# Fitting a helical minibinder to an ABM domain

How can a small helical protein cover a greasy patch when charged side chains stand around its rim? That was the chemical problem posed by this target, an ABM domain-containing protein from Actinomycetes. Its site combined valine, phenylalanine and methionine with glutamates and lysines. All the structures and binding outcomes here came from computation, and none was measured.

The target sequence: MTSAGSNEGGTVLELVVFRAKEGVTRERLLGTVDAVSEWARAQPGFVSRDLTYDAAGDRWVEMIWWTSTADAEASVKAAETSDLCAPMFALIDPESMLFLHGVPQIERVVA

The starting binder, 87 residues long: SEALEEVKEAVEEFKEEFEENPSREVAIEIAKKLYRLLKKYEDNKEVLEEIKKAMEELKDEMEEEGLIEAIFYFDVALAYADELLSN

Structure prediction before any mutation:
Amino acid sequence: MTSAGSNEGGTVLELVVFRAKEGVTRERLLGTVDAVSEWARAQPGFVSRDLTYDAAGDRWVEMIWWTSTADAEASVKAAETSDLCAPMFALIDPESMLFLHGVPQIERVVA
Amino acid sequence: SEALEEVKEAVEEFKEEFEENPSREVAIEIAKKLYRLLKKYEDNKEVLEEIKKAMEELKDEMEEEGLIEAIFYFDVALAYADELLSN
């Protein structure tokens, strides 16, 4: 159910913070974004995706909301064989990466 | 070859580390170590294929343990392996 002013976000946050590999431009990484969004829209339980860039730290912040932990975890397994995700994954430096699934502990505060 | 032998010995050590302590932290560190081996041998496709095989085997074990965070690190590293092997 959706209503004005309420947040019907997913129940599980997938947070990924990362730097791209050396030599990868912002343009190159952004060139991989649409394919990942296409893949994500097809996954059971997908709610929303945000990708932001912290220029001071030269790092990206990805936030994906899922309707359940089970769906979030299934998406990680499905990404393994996805031709749509692979181009972006190849640009990530895993030594710089933070990945987690967070479960909300408070009601979302809105304006 | 000496490179293949080095990689096989390293993989056996990683498997033993995980068997002794099947934790999220150990699994993530193993994924990073395997990524470093990919970089070390990036010009040797035979060695890269051996590393990729080991990564897939370890990822299956980590999946059985429910270590989703580590699986994601392996997904990222394997994408790099596939890029190297496609060139």

The binder presented its fourth helix to the target's Val76, Phe89, Met97 and Phe99, while its second helix lay by target Glu95 and its third by target Glu80. In each round, a script mutated the best design so far, the reference, and the result was compared with it.

## Lysine 39 to glutamine

Changing lysine 39 to glutamine left the ranking about the same. On the second helix, the lysine had formed a salt bridge with target Glu95, whereas the neutral glutamine made no lasting contact. That bridge apparently mattered little, perhaps because binder Arg36 also paired with Glu95. The starting design remained the reference.

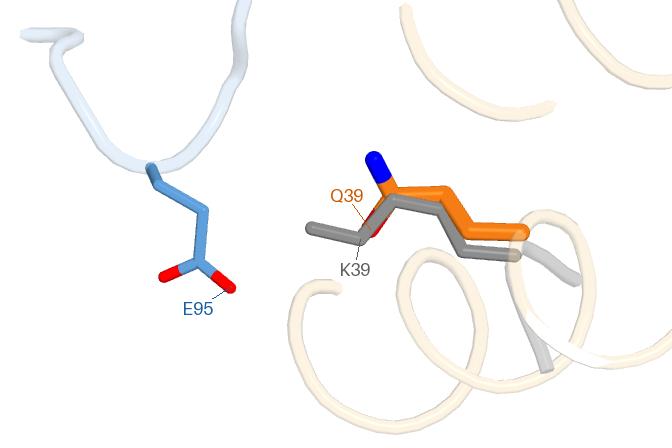
Lysine 39 to glutamine beside target Glu95, with the old side chain in gray, the new in orange and the target in blue. Only one of the repeated predictions is pictured each time, with dashes for its possible hydrogen bonds; the discussion ignores those that don't recur across predictions.

## Isoleucine 71 to leucine

With isoleucine 71 to leucine, on the fourth helix, the design ranked about level. Isoleucine had rested against target Val76, and its isomer only grazed it. The exact fit there seemed unimportant, and the reference stood.

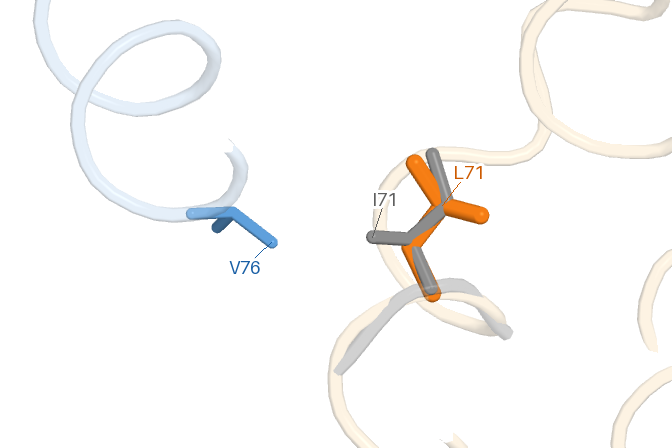
Isoleucine 71 to leucine near target Val76.

## Aspartate 75 to isoleucine

Aspartate 75 to isoleucine gave a better predicted binder. The aspartate, midway along the fourth helix, had held a negative charge close to target Glu80 and against the ring of target Phe89. Isoleucine kept both neighbors and added target Val76. It probably helped twice, by removing repulsion and by giving a nonpolar surface a nonpolar partner. This design became the reference.

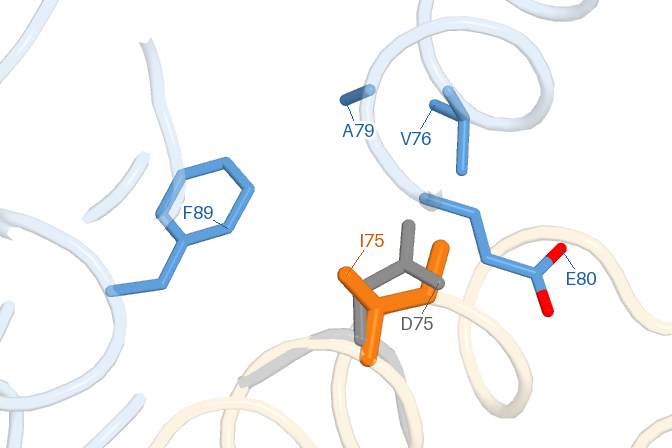
Aspartate 75 to isoleucine among target Val76, Ala79, Glu80 and Phe89.

## Tyrosine 35 to lysine, isoleucine 68 to threonine, phenylalanine 72 to leucine, tyrosine 80 to histidine

Together, these four mutations ranked far worse and were discarded. Binder Lys35 lost the tyrosine's contact with target Lys21, and binder Leu72 no longer reached target Val76. The binder's Thr68 kept its neighbors, and its His80 gained a hydrogen bond to target Lys21. Reduced nonpolar coverage was a plausible cause, though no single mutation could be blamed.

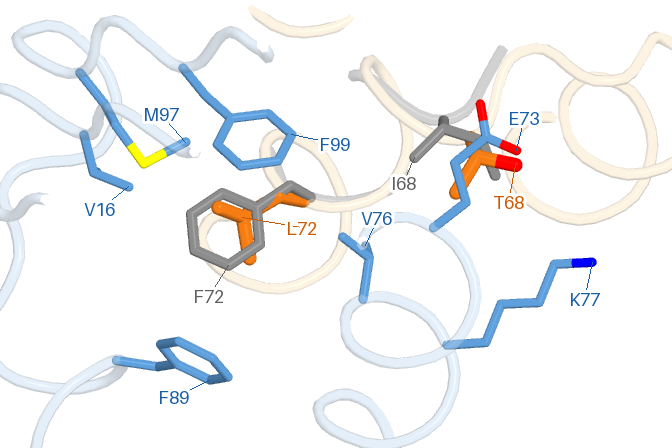
Phenylalanine 72 to leucine and isoleucine 68 to threonine, with target Glu73, Val76, Phe89, Met97 and Phe99.

## Isoleucine 71 to valine

Isoleucine 71 to valine made no appreciable difference to the ranking. In this reference the isoleucine only brushed target Val76, as did the smaller valine. The position appeared to be a tolerant edge of the interface, and the reference was retained.

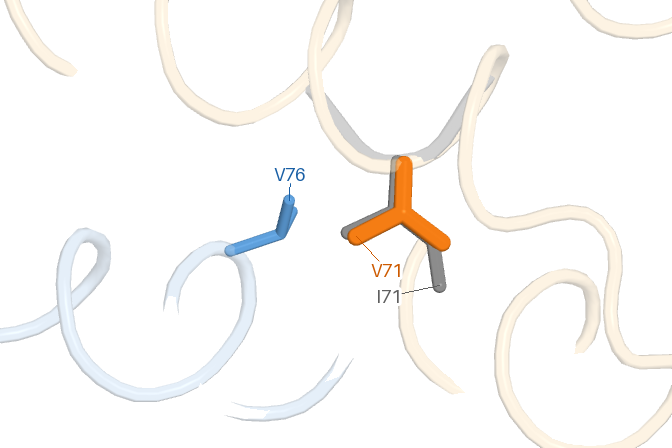
Isoleucine 71 to valine next to target Val76.

## Lysine 32 to isoleucine, tyrosine 35 to phenylalanine, isoleucine 68 to threonine, phenylalanine 72 to valine

This combination was a poorer predicted binder and was dropped. The binder's Ile32 and Thr68 preserved the old contacts, but its Phe35 lost target Lys21 and its Val72 fell short of target Phe89. Shrinking the central ring at 72 may have left the nonpolar patch underfilled, although the other mutations could have contributed.

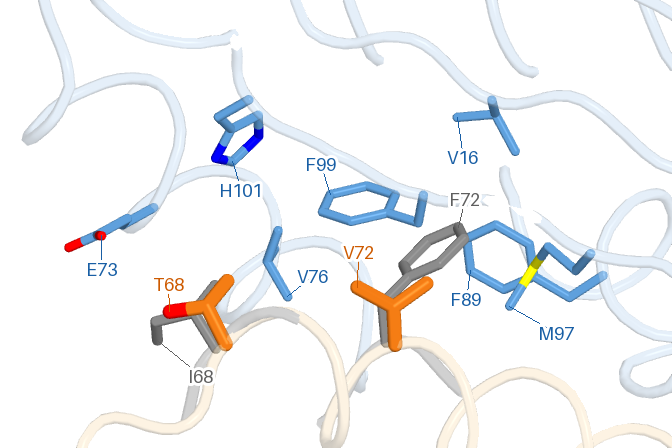
Phenylalanine 72 to valine and isoleucine 68 to threonine, with target Glu73, Val76, Phe89, Met97 and Phe99.

## Lysine 32 to glutamate

On its own, lysine 32 to glutamate ranked worse. The lysine had lain along target Glu95, while the glutamate made only glancing contact with that residue and target Pro94. An acid was probably unwelcome beside another acid, so Lys32 stayed in the binder.

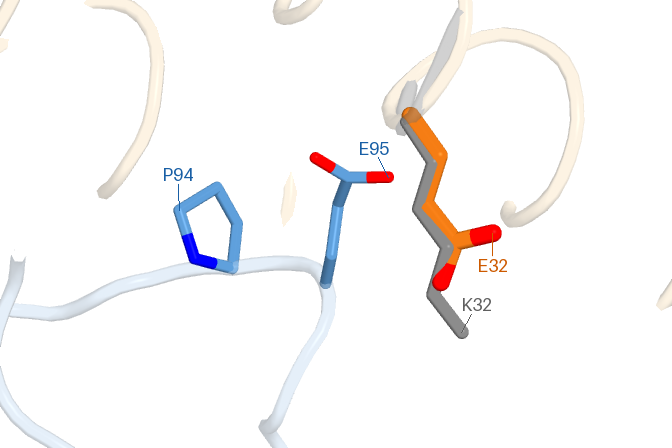
Lysine 32 to glutamate by target Pro94 and Glu95.

## Lysine 59 to leucine, tyrosine 73 to phenylalanine

The design carrying both mutations ranked better and became the reference. On the third helix, Leu59 gave up a salt bridge with target Glu80 but still leaned on that residue. Binder Phe73 lost the tyrosine's hydrogen bond to the backbone of target Met97, stayed against that methionine, and added target Pro94.

Polar interactions must repay the cost of shedding water, so nonpolar contact may have been the better bargain here. Neither mutation was tested alone.

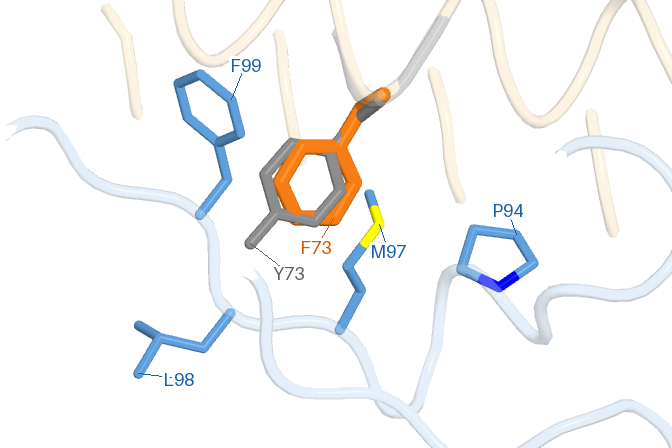
Tyrosine 73 to phenylalanine with target Pro94, Met97, Leu98 and Phe99.

## Glutamate 63 to lysine, isoleucine 71 to valine, alanine 77 to leucine, tyrosine 80 to tryptophan

A better predicted binder emerged from these four mutations, and all were carried forward. Binder Glu63 had sat near the like charge of target Glu80, and lysine turned that encounter into a salt bridge. Binder Leu77 reached target Pro94, where alanine had made no regular contact. The broader ring of binder Trp80 kept target Lys21 and added target Ala90.

Charge matching and wider coverage were both plausible contributors. Binder Val71, still against target Val76, had been neutral alone and was the least likely source of the gain.

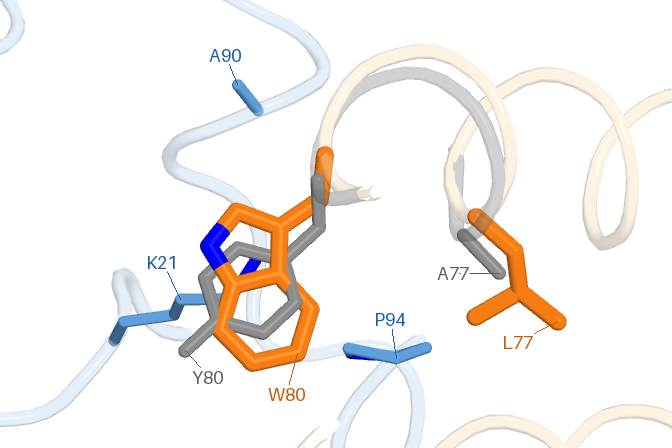
Tyrosine 80 to tryptophan and alanine 77 to leucine, with target Lys21, Ala90 and Pro94.

## Glutamate 69 to arginine, glutamate 83 to aspartate

This pair ranked worse, and the reference was kept. Binder Arg69 retained target Phe99 and added target Leu100. Binder Asp83 formed a salt bridge with target Lys21, where the glutamate had only skimmed target Arg28 and Ala90. Meanwhile, binder Phe72 lost target Val16. With gains outweighing losses at first glance, the contacts offered no clear explanation.

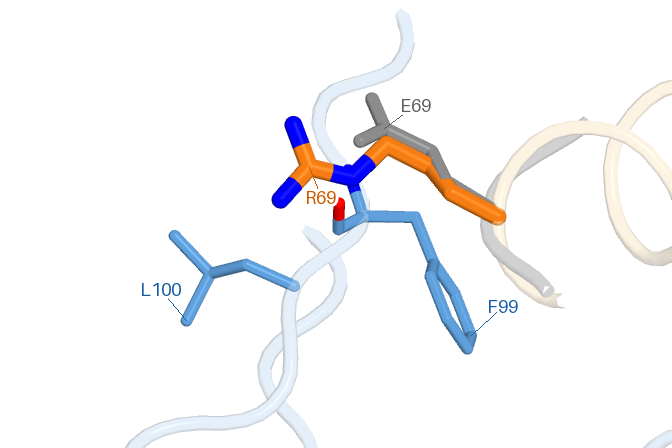
Glutamate 69 to arginine beside target Phe99 and Leu100.

## Tyrosine 35 to valine

Tyrosine 35 to valine produced a poorer predicted binder and was rejected. From the second helix, the tyrosine had spanned target Lys21, Pro94 and Glu95. Valine missed Lys21, and binder Arg36 also lost its salt bridge with Glu95.

The earlier lysine and phenylalanine at this position had missed Lys21 too. That suggested a role for the whole tyrosine, hydroxyl included, though only valine was tested alone.

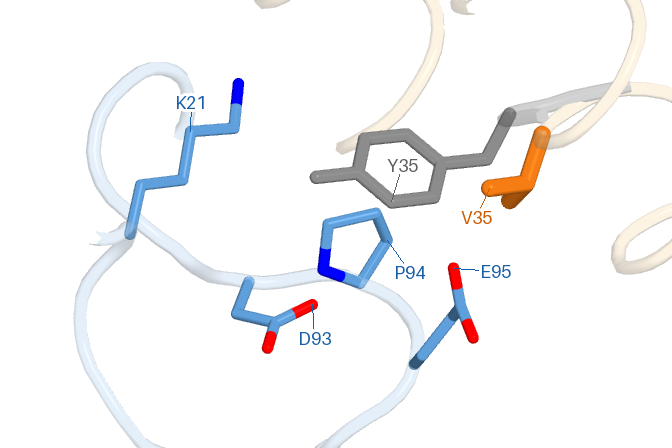
Tyrosine 35 to valine with target Lys21, Asp93, Pro94 and Glu95.

## Leucine 59 to tyrosine, isoleucine 68 to valine, phenylalanine 72 to tyrosine, isoleucine 75 to tyrosine

The resulting design ranked far worse and was set aside. Binder Tyr59 hydrogen-bonded to target Glu80, and binder Tyr75 to the backbone of target Val76 and Lys77. However, binder Val68 lost target Lys77 and binder Tyr72 lost target Val76. Binder Trp80 also slipped off target Ala90. Extra bulk and hydroxyl groups in the center may have disturbed the fit more than the new bonds could repay.

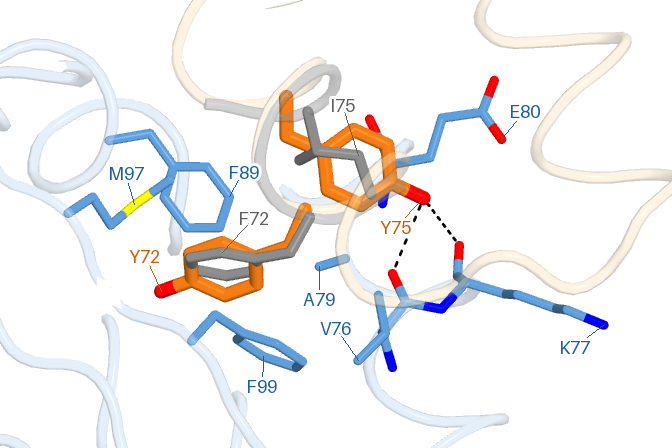
Phenylalanine 72 to tyrosine and isoleucine 75 to tyrosine, with target Val76, Lys77, Glu80, Phe89, Met97 and Phe99.

## Tyrosine 35 to valine, alanine 79 to phenylalanine

These two mutations ranked worse, leaving the reference in place. Binder Val35 again missed target Lys21. Binder Phe79 reached the target's Ala79 and Glu80 but gave up target Ala90, which the alanine had touched. Since the valine had already ranked worse alone, the phenylalanine's own effect remained uncertain.

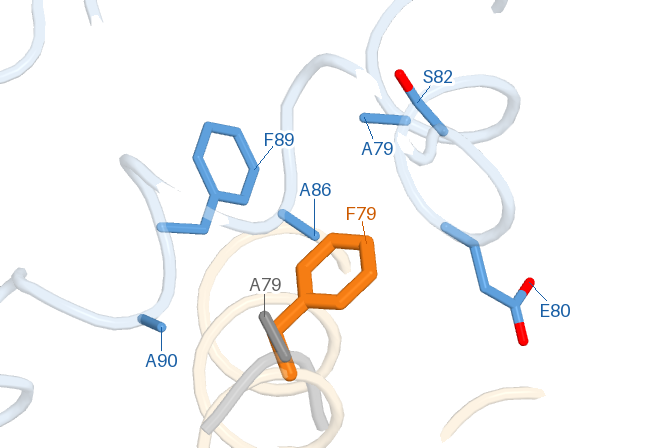
Alanine 79 to phenylalanine among target Ala79, Glu80, Ala86, Phe89 and Ala90.

## Phenylalanine 72 to valine, isoleucine 75 to valine

With both valines, the design was a poorer predicted binder and went no further. Binder Val72 lost target Val16 and Phe89, while binder Val75 lost target Val76. Both side chains were still nonpolar, so the likely shortcoming was too little volume to fill the center of the site.

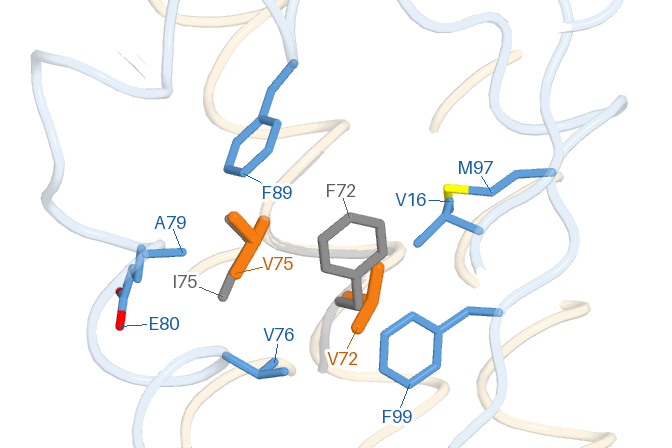
Phenylalanine 72 to valine and isoleucine 75 to valine, with target Val16, Val76, Phe89, Met97 and Phe99.

## Isoleucine 75 to leucine

The ranking hardly moved with isoleucine 75 to leucine. Leucine met the same target residues: Val76, Ala79, Glu80 and Phe89. Size and nonpolar character seemed to count for more than branching, and the reference kept its isoleucine.

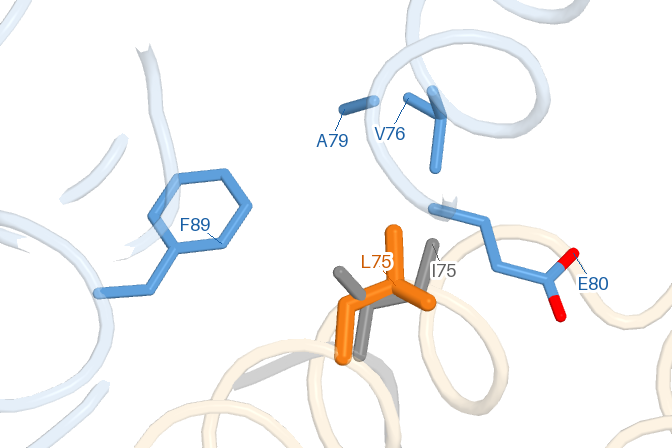
Isoleucine 75 to leucine among target Val76, Ala79, Glu80 and Phe89.

## Arginine 36 to tyrosine, lysine 39 to arginine, isoleucine 75 to arginine, tryptophan 80 to leucine

This set gave a far poorer predicted binder and was not kept. Binder Tyr36 forfeited the salt bridge with target Glu95, which binder Arg39, like the lysine before it, scarcely reached. Binder Arg75 retained only target Phe89 and formed no bridge with target Glu80. Binder Leu80 lost target Ala90 and merely grazed Lys21. The damage was probably shared among several positions.

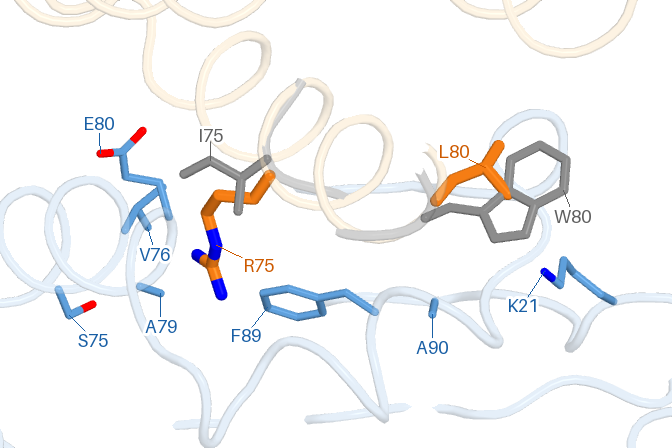
Isoleucine 75 to arginine and tryptophan 80 to leucine, with target Lys21, Val76, Glu80, Phe89 and Ala90.

## Glutamate 61 to lysine, phenylalanine 73 to histidine, isoleucine 75 to lysine, tryptophan 80 to tyrosine

Against the reference, these mutations ranked far worse and were discarded. Binder position 61 stayed clear of the target. Binder His73 lost target Pro94, and binder Tyr80 lost target Ala90. Binder Lys75 hydrogen-bonded to the backbone of target Lys77 but abandoned target Val76, Ala79 and Phe89. Although not isolated, that retreat suggested a positive charge was no substitute for nonpolar contact there.

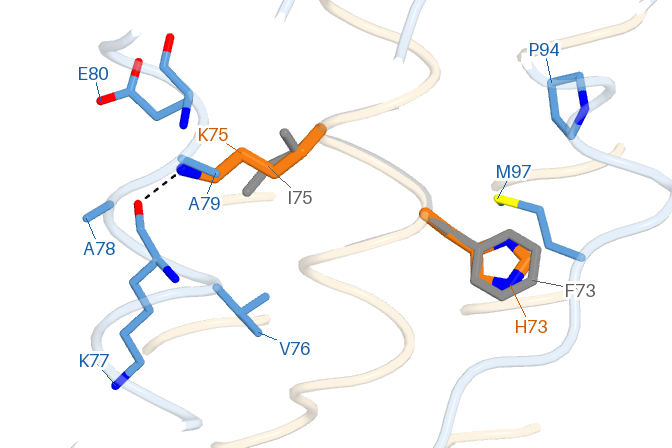
Isoleucine 75 to lysine and phenylalanine 73 to histidine, with target Val76, Lys77, Glu80, Pro94 and Met97.

## The best design

The best design came from the ninth round. It ranked far better than the start and had a confidently predicted interface. Its mutations were lysine 59 to leucine, glutamate 63 to lysine, isoleucine 71 to valine, tyrosine 73 to phenylalanine, aspartate 75 to isoleucine, alanine 77 to leucine and tyrosine 80 to tryptophan.

Its sequence: SEALEEVKEAVEEFKEEFEENPSREVAIEIAKKLYRLLKKYEDNKEVLEEIKKAMEELLDEMKEEGLIEAVFFFIVLLAWADELLSN

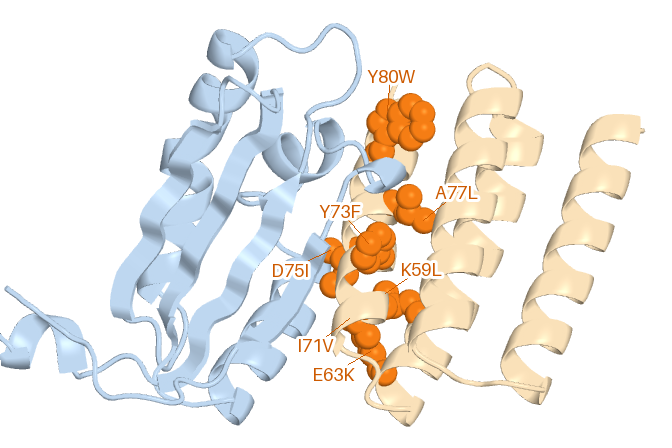
The whole final complex, with the target in pale blue, the binder in pale orange and the side chains that differ from the start as orange spheres.

## What this target wanted

The predictions favored a nonpolar fourth helix. At its center, binder Phe72 spanned the target's strands and helices, and isoleucine or leucine at 75 covered target Val76 and Phe89. The binder's Ile68, Phe73, Leu77 and Trp80 extended that surface, as did Leu59 on the third helix, although these were judged only in combinations. Position 71 accepted any of the medium-sized aliphatic residues tried.

At the rim, the predictions favored binder Tyr35 reaching target Lys21, with binder Arg36 and Lys63 facing target Glu95 and Glu80. They disfavored acids at binder positions 32 and 75, and valine at 35. Combinations that shrank 72 or 75, or put tyrosines or charges in that center, also ranked worse. Extra hydrogen bonds and salt bridges did not rescue designs that gave up nonpolar contact.